# Redesigning an antibody Fv against a glutaredoxin-like protein

The target is a glutaredoxin-like protein from Agaricomycetes, and the binder is an antibody Fv made of a VH and a VL chain.

Target sequence: MGLTLVMAARIPRIPRFTLFSGPNCSLCDIAKGELAKVRKTRSFQLDTINIQDKGQEQWKKKYVYWIPALHLEGKEIAKGRWDAQTVMTALAEWDKKNEQPPAPGTPPTTPQA

Starting design, VH and VL: VH: EVQLQQSGAELVKPGASVKLSCTASGFSVTSHIMHWVKQRPEQGLEWIGRIYPALGATKYDPKFQGKATITADTSSNTAYLQLSSLTSEDTAVYYCARGTQIDYWGQGTTLTVSS VL: DIVLTQSQKFMSTSVGDRVSVTCKASQNVDNNLAWYQQKPGQSPKALIYSASKRESGVPDRFTGSGSGTDFTLTISNVQSEDLAEYFCQQDNNDGATFGGGTKLEIK

Structure prediction before any mutation:
Amino acid sequence: MGLTLVMAARIPRIPRFTLFSGPNCSLCDIAKGELAKVRKTRSFQLDTINIQDKGQEQWKKKYVYWIPALHLEGKEIAKGRWDAQTVMTALAEWDKKNEQPPAPGTPPTTPQA
Amino acid sequence: EVQLQQSGAELVKPGASVKLSCTASGFSVTSHIMHWVKQRPEQGLEWIGRIYPALGATKYDPKFQGKATITADTSSNTAYLQLSSLTSEDTAVYYCARGTQIDYWGQGTTLTVSS
Amino acid sequence: DIVLTQSQKFMSTSVGDRVSVTCKASQNVDNNLAWYQQKPGQSPKALIYSASKRESGVPDRFTGSGSGTDFTLTISNVQSEDLAEYFCQQDNNDGATFGGGTKLEIK
């Protein structure tokens, strides 16, 4: 009864990735290509952090030997060598944890095998 | 094709220094992590350290602090391991290796320290 | 320091068998564990990274499993060319460490 325009007007959350990278990083270039593959089938927002940038010293300490590293909504899901399948698996898990209450007529977001 | 070609065997006297080389083909050493690893017959594999030239980062196992110096030269696409104050304990095969998760190993360089 | 223990230094098996090489970490390393094969007189060769991912060209009879502190390399349908020493390795920002190795002999 009270779940009217507010619920119906809600847009499904678009997942936000943060890619931690640096200059002259061959694995980082590969990872960007893998993210581009994922984006052909799934929308997401992407922030890129260069760990060499001023103010990024905490991330340089954590990831200097592990770039590219990838966070999904602030949680590390991959570092070093990873591919599109790694990203798709993390998205499927995030979708399950972030299932929204169904609006009338909205099907559940359960991954199909 | 990715290859790591290491310099030839070395026979040196105690107290000297030596500089071993590892030349890459098929990729740039500047944009990868390069490791050095020591192997003695009864001691297994010992990690010496690594370099990431593009980020100006080096890291050594504490056992090799002051013993080993790892450098890279982008113009020759070569990583180097310098070992100082050599003793018989430095007699070993030394490997270079590439990657955050190592995916390629060089053929090894035998170093013999003998009076 | 993270210590990797391969409790079996030597294992003997026959062609066609299934063997498991174990590696125990002194602390949680998540899935940051690799396996290497070193045949006699050769340099190490990468087999497994991220605990369970096979390197390109590695036969599917090599399987890595485990996470956290307990890891296993399983070789099914052992072949004569699998005569080698097998090493586990972890890597973190403080450096890498190797297990002591397991020599696999094939009768």

Every structure and every binding effect described here is a computational prediction, not a measurement. Residues are numbered sequentially along each chain.

## CDR-L3 and the Asn24 side of the target

Trial 1 makes one substitution in CDR-L3 of VL, asparagine 93 to methionine. There is reason to expect that it makes binding to the target much weaker, so the starting design remains the incumbent. VL Asn93 uses its side chain to hydrogen-bond to the backbone of target Lys61 and Lys62. Methionine's side chain is nonpolar and cannot replace those bonds, which probably contributes to the loss. The model finds no reliable placement for the variant, so its new contacts cannot be read.

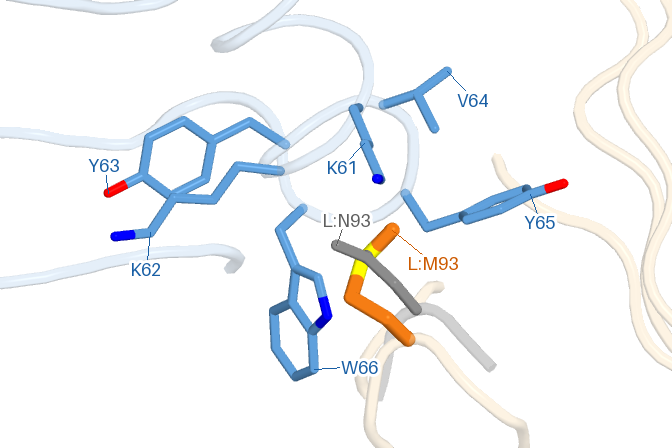
Asparagine 93 to methionine in VL, with the old side chain in gray, the new one in orange and target residues Lys61, Lys62, Tyr63, Val64, Tyr65 and Trp66 in blue. Here and below, any dashes link polar atoms that lie close in one sampled model; the text goes by what most predictions agree on, which may be fewer bonds.

Trial 2 pairs alanine 54 to serine in CDR-H2 of VH with asparagine 92 to serine in CDR-L3 of VL. Together they are predicted to leave the binder's hold on the target far looser than the incumbent's, and neither is kept. Both positions start with only light contact: VH Ala54 with target Pro23, Asn24 and Gln52, and VL Asn92 with target Trp66. Such small changes at such light contacts do not explain so large a drop. The variant again has no dependable pose, and the two effects cannot be separated.

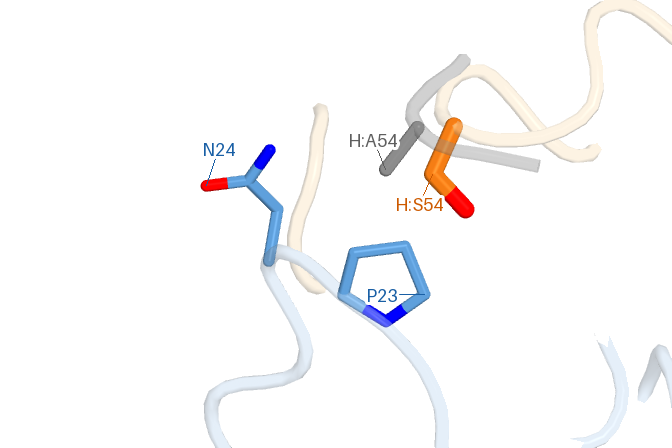
Alanine 54 to serine in VH, with the variant laid onto the earlier design's pose, beside target Pro23 and Asn24.

Trial 3 changes CDR-H1 of VH, threonine 30 to isoleucine. Taken on its own, this substitution appears to favor binding in the prediction, and the design carrying it becomes the incumbent. The residue rests against target Asn24 both before and after. Isoleucine offers more nonpolar surface than threonine, which may help, but the contacts themselves show no clear difference.

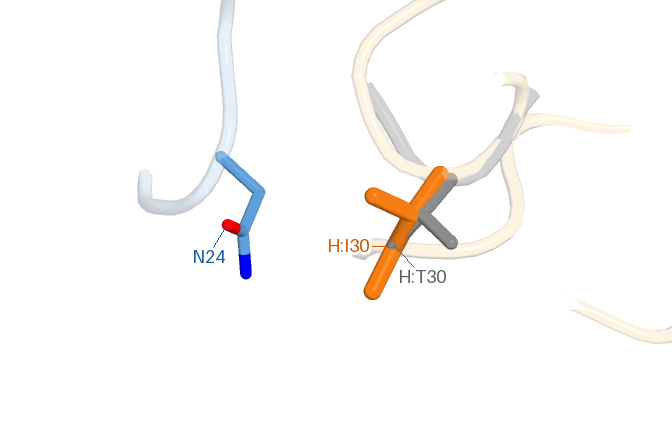
Threonine 30 to isoleucine in VH, beside target Asn24.

## CDR-H2 and the light-chain loops

Trial 4 combines leucine 55 to tyrosine in CDR-H2 of VH with asparagine 32 to aspartate in CDR-L1 and lysine 53 to arginine in CDR-L2, both in VL. There is reason to expect that the trio makes binding to the target stronger, and all three are carried forward. VH Leu55 lies against target Pro23, Gln52 and Val64. Tyr55 keeps those contacts, adds Gly22, Ile51 and Ile67, and hydrogen-bonds to the backbone of Pro23. VL Asp32 contacts target Trp66 and forms a salt bridge with Lys79, where Asn32 met both only lightly. VL Arg53 keeps the hydrogen bond to target Thr86 and adds a salt bridge with Asp83. The new contacts plausibly account for the gain, but this trial cannot divide the credit.

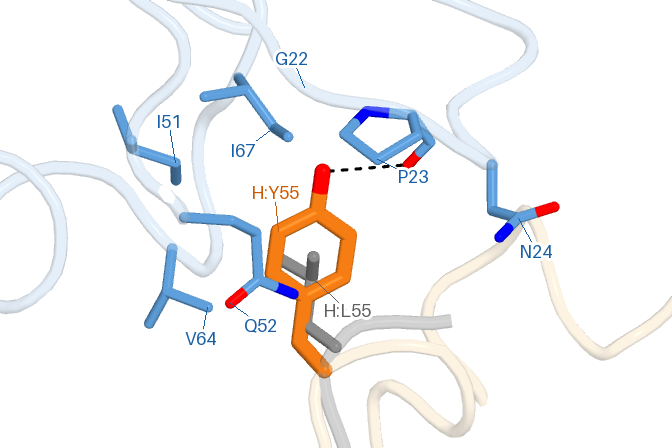
Leucine 55 to tyrosine in VH, beside target Gly22, Pro23, Asn24, Ile51, Gln52, Val64 and Ile67.

Trial 5 returns to CDR-L1 of VL with aspartate 32 to glutamine. This is predicted to leave the binder's hold on the target about as it was with the incumbent, which stays in place. Glutamine is uncharged, so the salt bridge with target Lys79 is gone, yet the side chain still rests against both Lys79 and Trp66. Elsewhere, VL Asn93 gains a hydrogen bond to Trp66, while the backbone of VH Gln101 loses one to Arg81. The retained contact with Lys79 may offset the lost charge pairing.

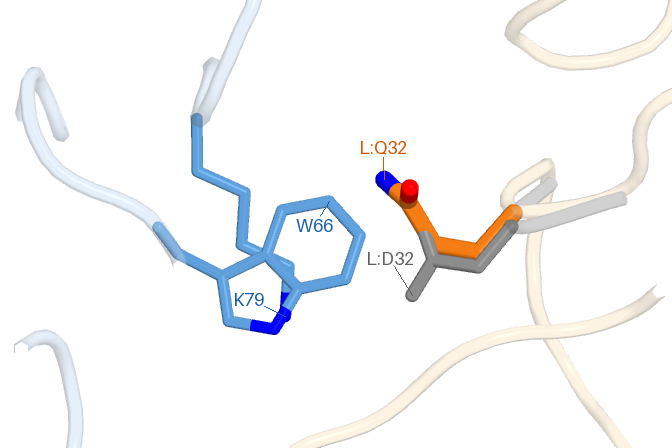
Aspartate 32 to glutamine in VL, beside target Trp66 and Lys79.

Trial 6 makes three substitutions: tyrosine 52 to phenylalanine and tyrosine 55 to histidine in CDR-H2 of VH, and asparagine 93 to arginine in CDR-L3 of VL. Taken together, they appear to disfavor binding in the prediction, and the incumbent stands. VH Phe52 still lies on target Ile67 and now reaches Cys25, but it lacks the hydroxyl group and loses the hydrogen bond to the backbone of Asn24. His55 gains a hydrogen bond to target Gln52 and keeps the one to the backbone of Pro23, but gives up Ile51. VL Asn93 had been in contact with target Lys62 and bonded to its backbone; Arg93 holds no lasting contact, perhaps because its positive charge is repelled by the nearby lysines. How much each change costs is unresolved.

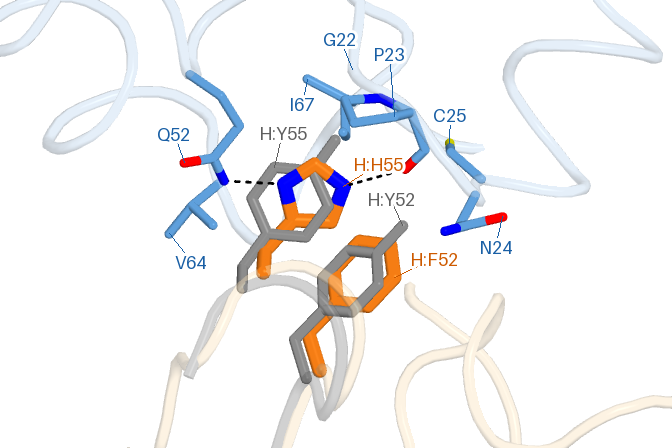
Tyrosine 55 to histidine and tyrosine 52 to phenylalanine in VH, beside target Gly22, Pro23, Asn24, Cys25, Gln52, Val64 and Ile67.

Trial 7 tests aspartate 32 to tyrosine in CDR-L1 of VL. There is reason to expect that it makes binding to the target much weaker, and the incumbent is unchanged. The salt bridge with target Lys79 cannot form with tyrosine, but glutamine lacked it too and was predicted to cost nothing. The greater bulk of tyrosine is therefore a likelier source of trouble beside Trp66. No trustworthy pose emerges to confirm this.

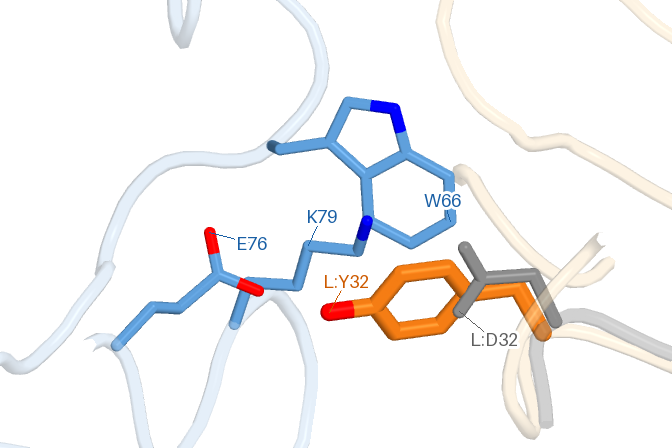
Aspartate 32 to tyrosine in VL, with the variant laid onto the earlier design's pose, beside target Trp66, Glu76 and Lys79.

## CDR-H3, Trp66 and Arg81

Trial 8 joins aspartate 103 to tyrosine in CDR-H3 of VH with aspartate 91 to glutamate in CDR-L3 of VL. The pair is predicted to leave the hold on the target tighter than the incumbent's, and both substitutions are carried forward. The contacts say little about why. VH residue 103 makes only slight contact with target Arg81 in either form, and VL residue 91 lies against Trp66 in either form, with its negative charge retained. The gain belongs to the pair.

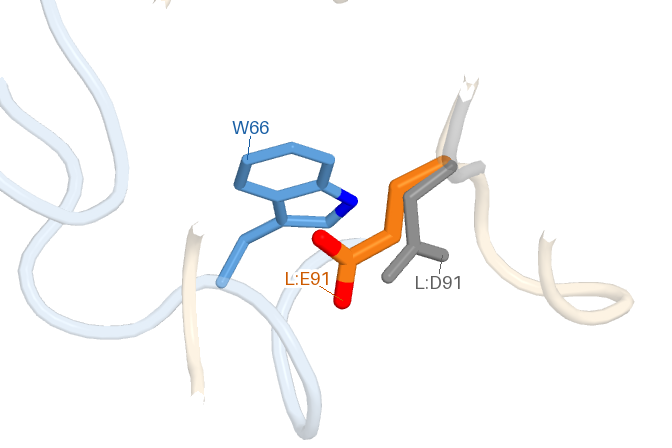
Aspartate 91 to glutamate in VL, beside target Trp66.

Trial 9 substitutes aspartate 32 to asparagine in CDR-L1 of VL. Taken on its own, this appears to disfavor binding in the prediction, and the incumbent remains. Asparagine is nearly the same size as aspartate but carries no charge. It stays against target Trp66 and loses the salt bridge with Lys79. Glutamine, one carbon longer, kept contact with Lys79 in the earlier incumbent, which may be why it fared better.

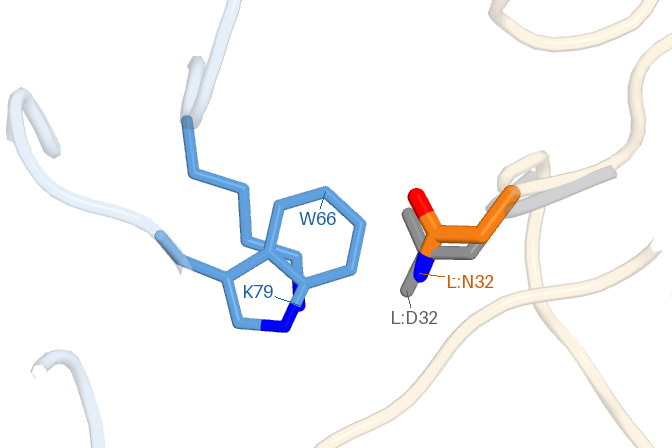
Aspartate 32 to asparagine in VL, beside target Trp66 and Lys79.

Trial 10 couples glutamine 101 to glycine in CDR-H3 of VH with asparagine 31 to lysine in CDR-L1 of VL. There is reason to expect that the two make binding to the target much weaker, and neither is kept. VH Gln101 lies against target Trp66 and Arg81 and bonds to Arg81 through both its side chain and its backbone. Glycine has no side chain to do this, a likely part of the loss. The modelled binder shifts, leaving Gly101 grazing Arg39 and VL Lys31 grazing Asp29. VH Ser31 and Tyr52 also lose their contacts with Asn24, and Ser31 its backbone bond with Ser26.

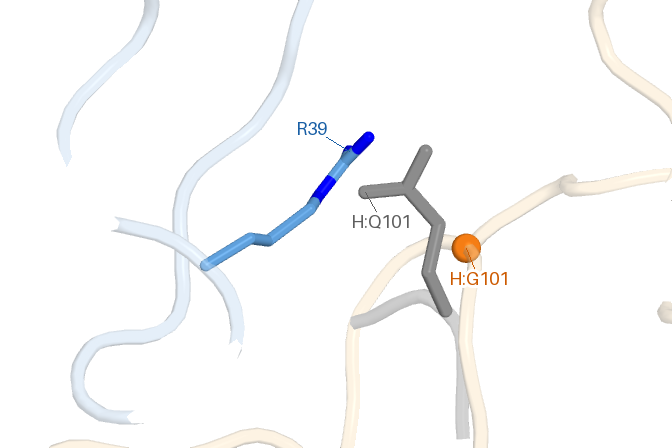
Glutamine 101 to glycine in VH, with the old binder laid onto the new pose, beside target Arg39.

## CDR-H1 and CDR-H2 across the center

Trial 11 changes three VH residues: isoleucine 30 to leucine in CDR-H1, and tyrosine 55 to aspartate and threonine 58 to asparagine in CDR-H2. Together they are predicted to leave the hold on the target far looser than the incumbent's, which is retained. Leu30 does meet target Asn24 more firmly than Ile30. Asp55 gains a salt bridge with Lys60 and a hydrogen bond to Gln52, but loses Gly22, Ile51, Ile67 and the bond to the backbone of Pro23. Asn58 loses the backbone hydrogen bond to Tyr65. A small charged side chain is probably a poor replacement for tyrosine's broad surface, though the three effects remain entangled.

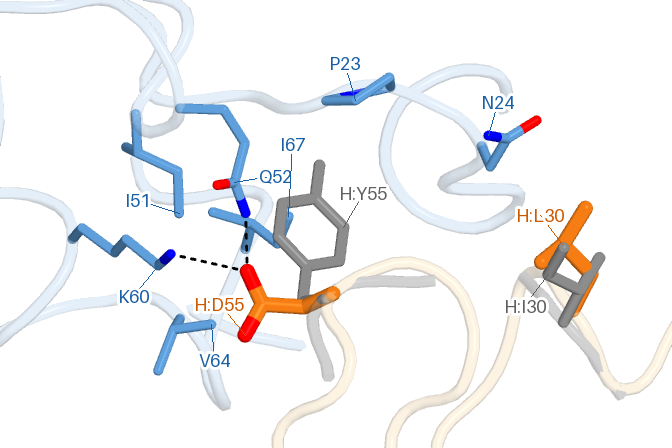
Tyrosine 55 to aspartate and isoleucine 30 to leucine in VH, beside target Pro23, Asn24, Ile51, Gln52, Lys60, Val64 and Ile67.

Trial 12 combines glutamine 101 to glycine in CDR-H3 of VH with aspartate 32 to asparagine in CDR-L1 of VL. Taken together, they appear to disfavor binding in the prediction, and the incumbent holds. VH Gly101 only grazes target Trp66 and loses every contact with Arg81. VL Asn32 only grazes Lys79. VH Thr100 also loses a hydrogen bond to the backbone of Tyr65, while VL Asn93 gains one to Trp66. Since asparagine 32 was unfavorable alone, the share due to glycine is uncertain.

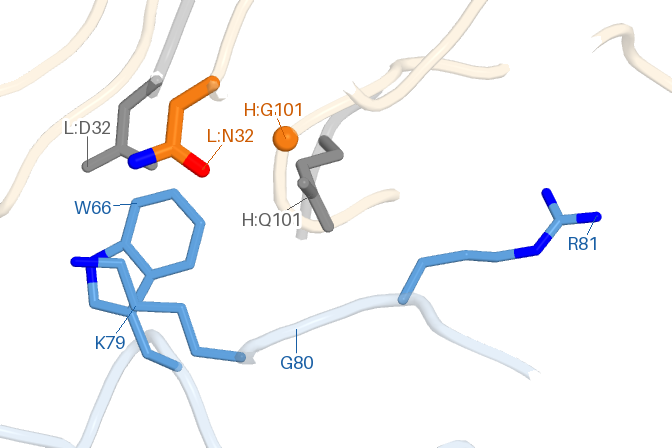
Glutamine 101 to glycine in VH and aspartate 32 to asparagine in VL, beside target Trp66, Lys79, Gly80 and Arg81.

Trial 13 places a charge in CDR-H1 of VH, isoleucine 33 to glutamate. There is reason to expect that this makes binding to the target much weaker, and it is not kept. VH Ile33 lies against the ring of target Tyr65. Glutamate's negative charge is likely a poor match for that largely nonpolar contact. The model gives no firm pose for the variant.

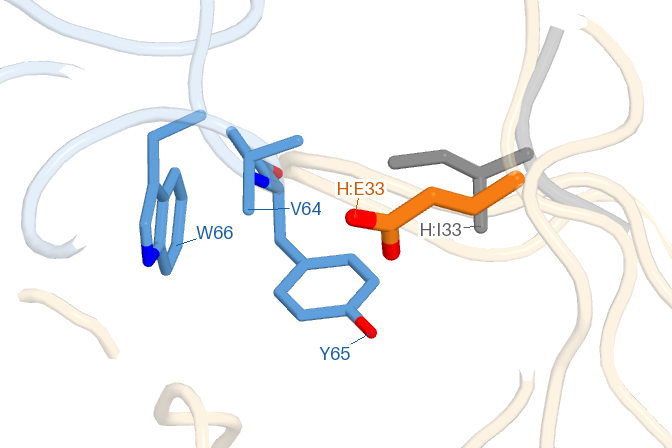
Isoleucine 33 to glutamate in VH, with the variant laid onto the earlier design's pose, beside target Val64, Tyr65 and Trp66.

Trial 14 groups tyrosine 55 to phenylalanine in CDR-H2 of VH with aspartate 32 to asparagine in CDR-L1 and arginine 53 to lysine in CDR-L2 of VL. The three are predicted to leave the hold on the target looser than the incumbent's, which stays. VH Phe55 keeps target Ile51, Gln52, Val64 and Ile67 and adds Lys60, but without the hydroxyl group it loses the bond to the backbone of Pro23. VL Asn32 loses the salt bridge with Lys79, and Lys53 loses the one with Asp83 while keeping Thr86. Only asparagine 32 has been shown to be unfavorable alone.

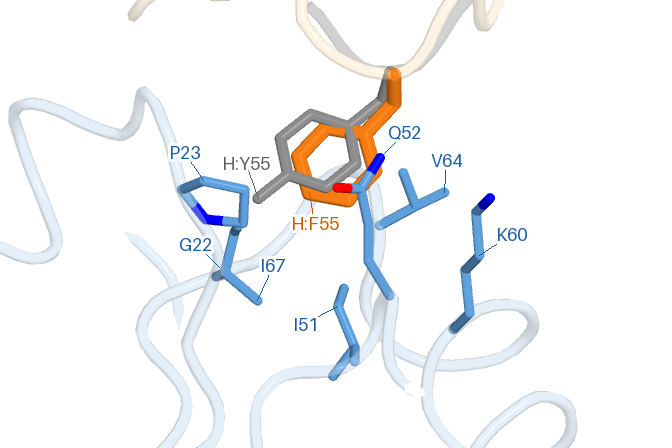
Tyrosine 55 to phenylalanine in VH, beside target Gly22, Pro23, Ile51, Gln52, Lys60, Val64 and Ile67.

Trial 15 brings together valine 29 to isoleucine in CDR-H1 and alanine 54 to serine in CDR-H2 of VH, with aspartate 32 to asparagine in CDR-L1 of VL. Taken together, they appear to disfavor binding strongly in the prediction, and the incumbent is unchanged. VH Val29 has no lasting target contact, and Ala54 rests against Asn24. Asparagine 32 alone brought a smaller loss, so the VH pair probably adds to the harm. The contacts do not show how, and no reliable pose is available.

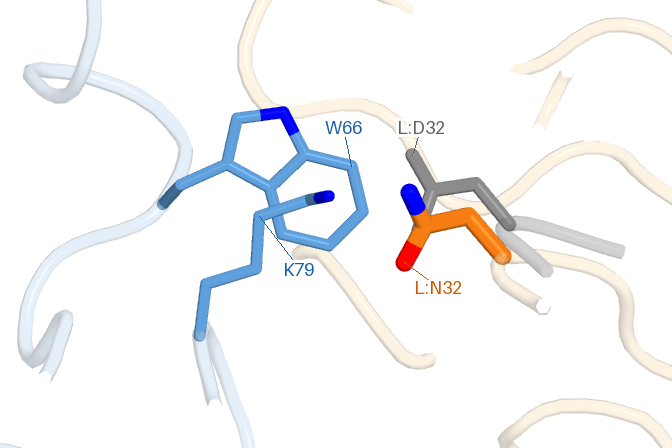
Aspartate 32 to asparagine in VL, with the variant laid onto the earlier design's pose, beside target Trp66 and Lys79.

## The best design

The overall best is the design set in trial 8. It carries isoleucine 30, tyrosine 55 and tyrosine 103 in VH, and aspartate 32, arginine 53 and glutamate 91 in VL. Its predicted binding is far better than that of the starting design.

Final design, VH and VL: VH: EVQLQQSGAELVKPGASVKLSCTASGFSVISHIMHWVKQRPEQGLEWIGRIYPAYGATKYDPKFQGKATITADTSSNTAYLQLSSLTSEDTAVYYCARGTQIYYWGQGTTLTVSS VL: DIVLTQSQKFMSTSVGDRVSVTCKASQNVDNDLAWYQQKPGQSPKALIYSASRRESGVPDRFTGSGSGTDFTLTISNVQSEDLAEYFCQQENNDGATFGGGTKLEIK

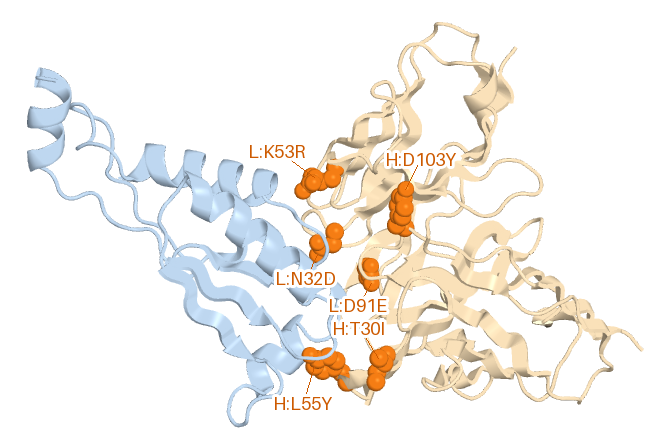
The whole final complex, with the target in pale blue, the binder in pale orange and the side chains that differ from the start as orange spheres.

## What this target wants from a binder

The predictions favor a broad, polar-tipped aromatic at VH 55, where tyrosine spans target Gly22 to Ile67 and bonds to the backbone of Pro23. Histidine, aspartate and phenylalanine all appeared in losing combinations, so the preference is consistent but not isolated. VH Tyr52 also combines ring contact with a hydrogen bond, to the backbone of Asn24.

At VH 33, the predictions favor a nonpolar side chain against Tyr65 and clearly disfavor glutamate. At VH 30, isoleucine is favored over threonine, although it touches Asn24 only lightly in the final design. VH Gln101 is worth keeping for its contacts with Trp66 and Arg81; glycine lost them in both trials, each time with a companion change. Serine at VH 54 is best avoided, with the same caution.

In VL, position 32 calls for a side chain that can engage Lys79 without much bulk: aspartate or glutamine, rather than asparagine or tyrosine. Position 93 favors asparagine, which bonds to the lysine backbone; methionine is disfavored alone, and arginine within a group. Acidic residues suit the basic patches, as VL Glu55 does with Arg81, while VL Arg53 suits Asp83.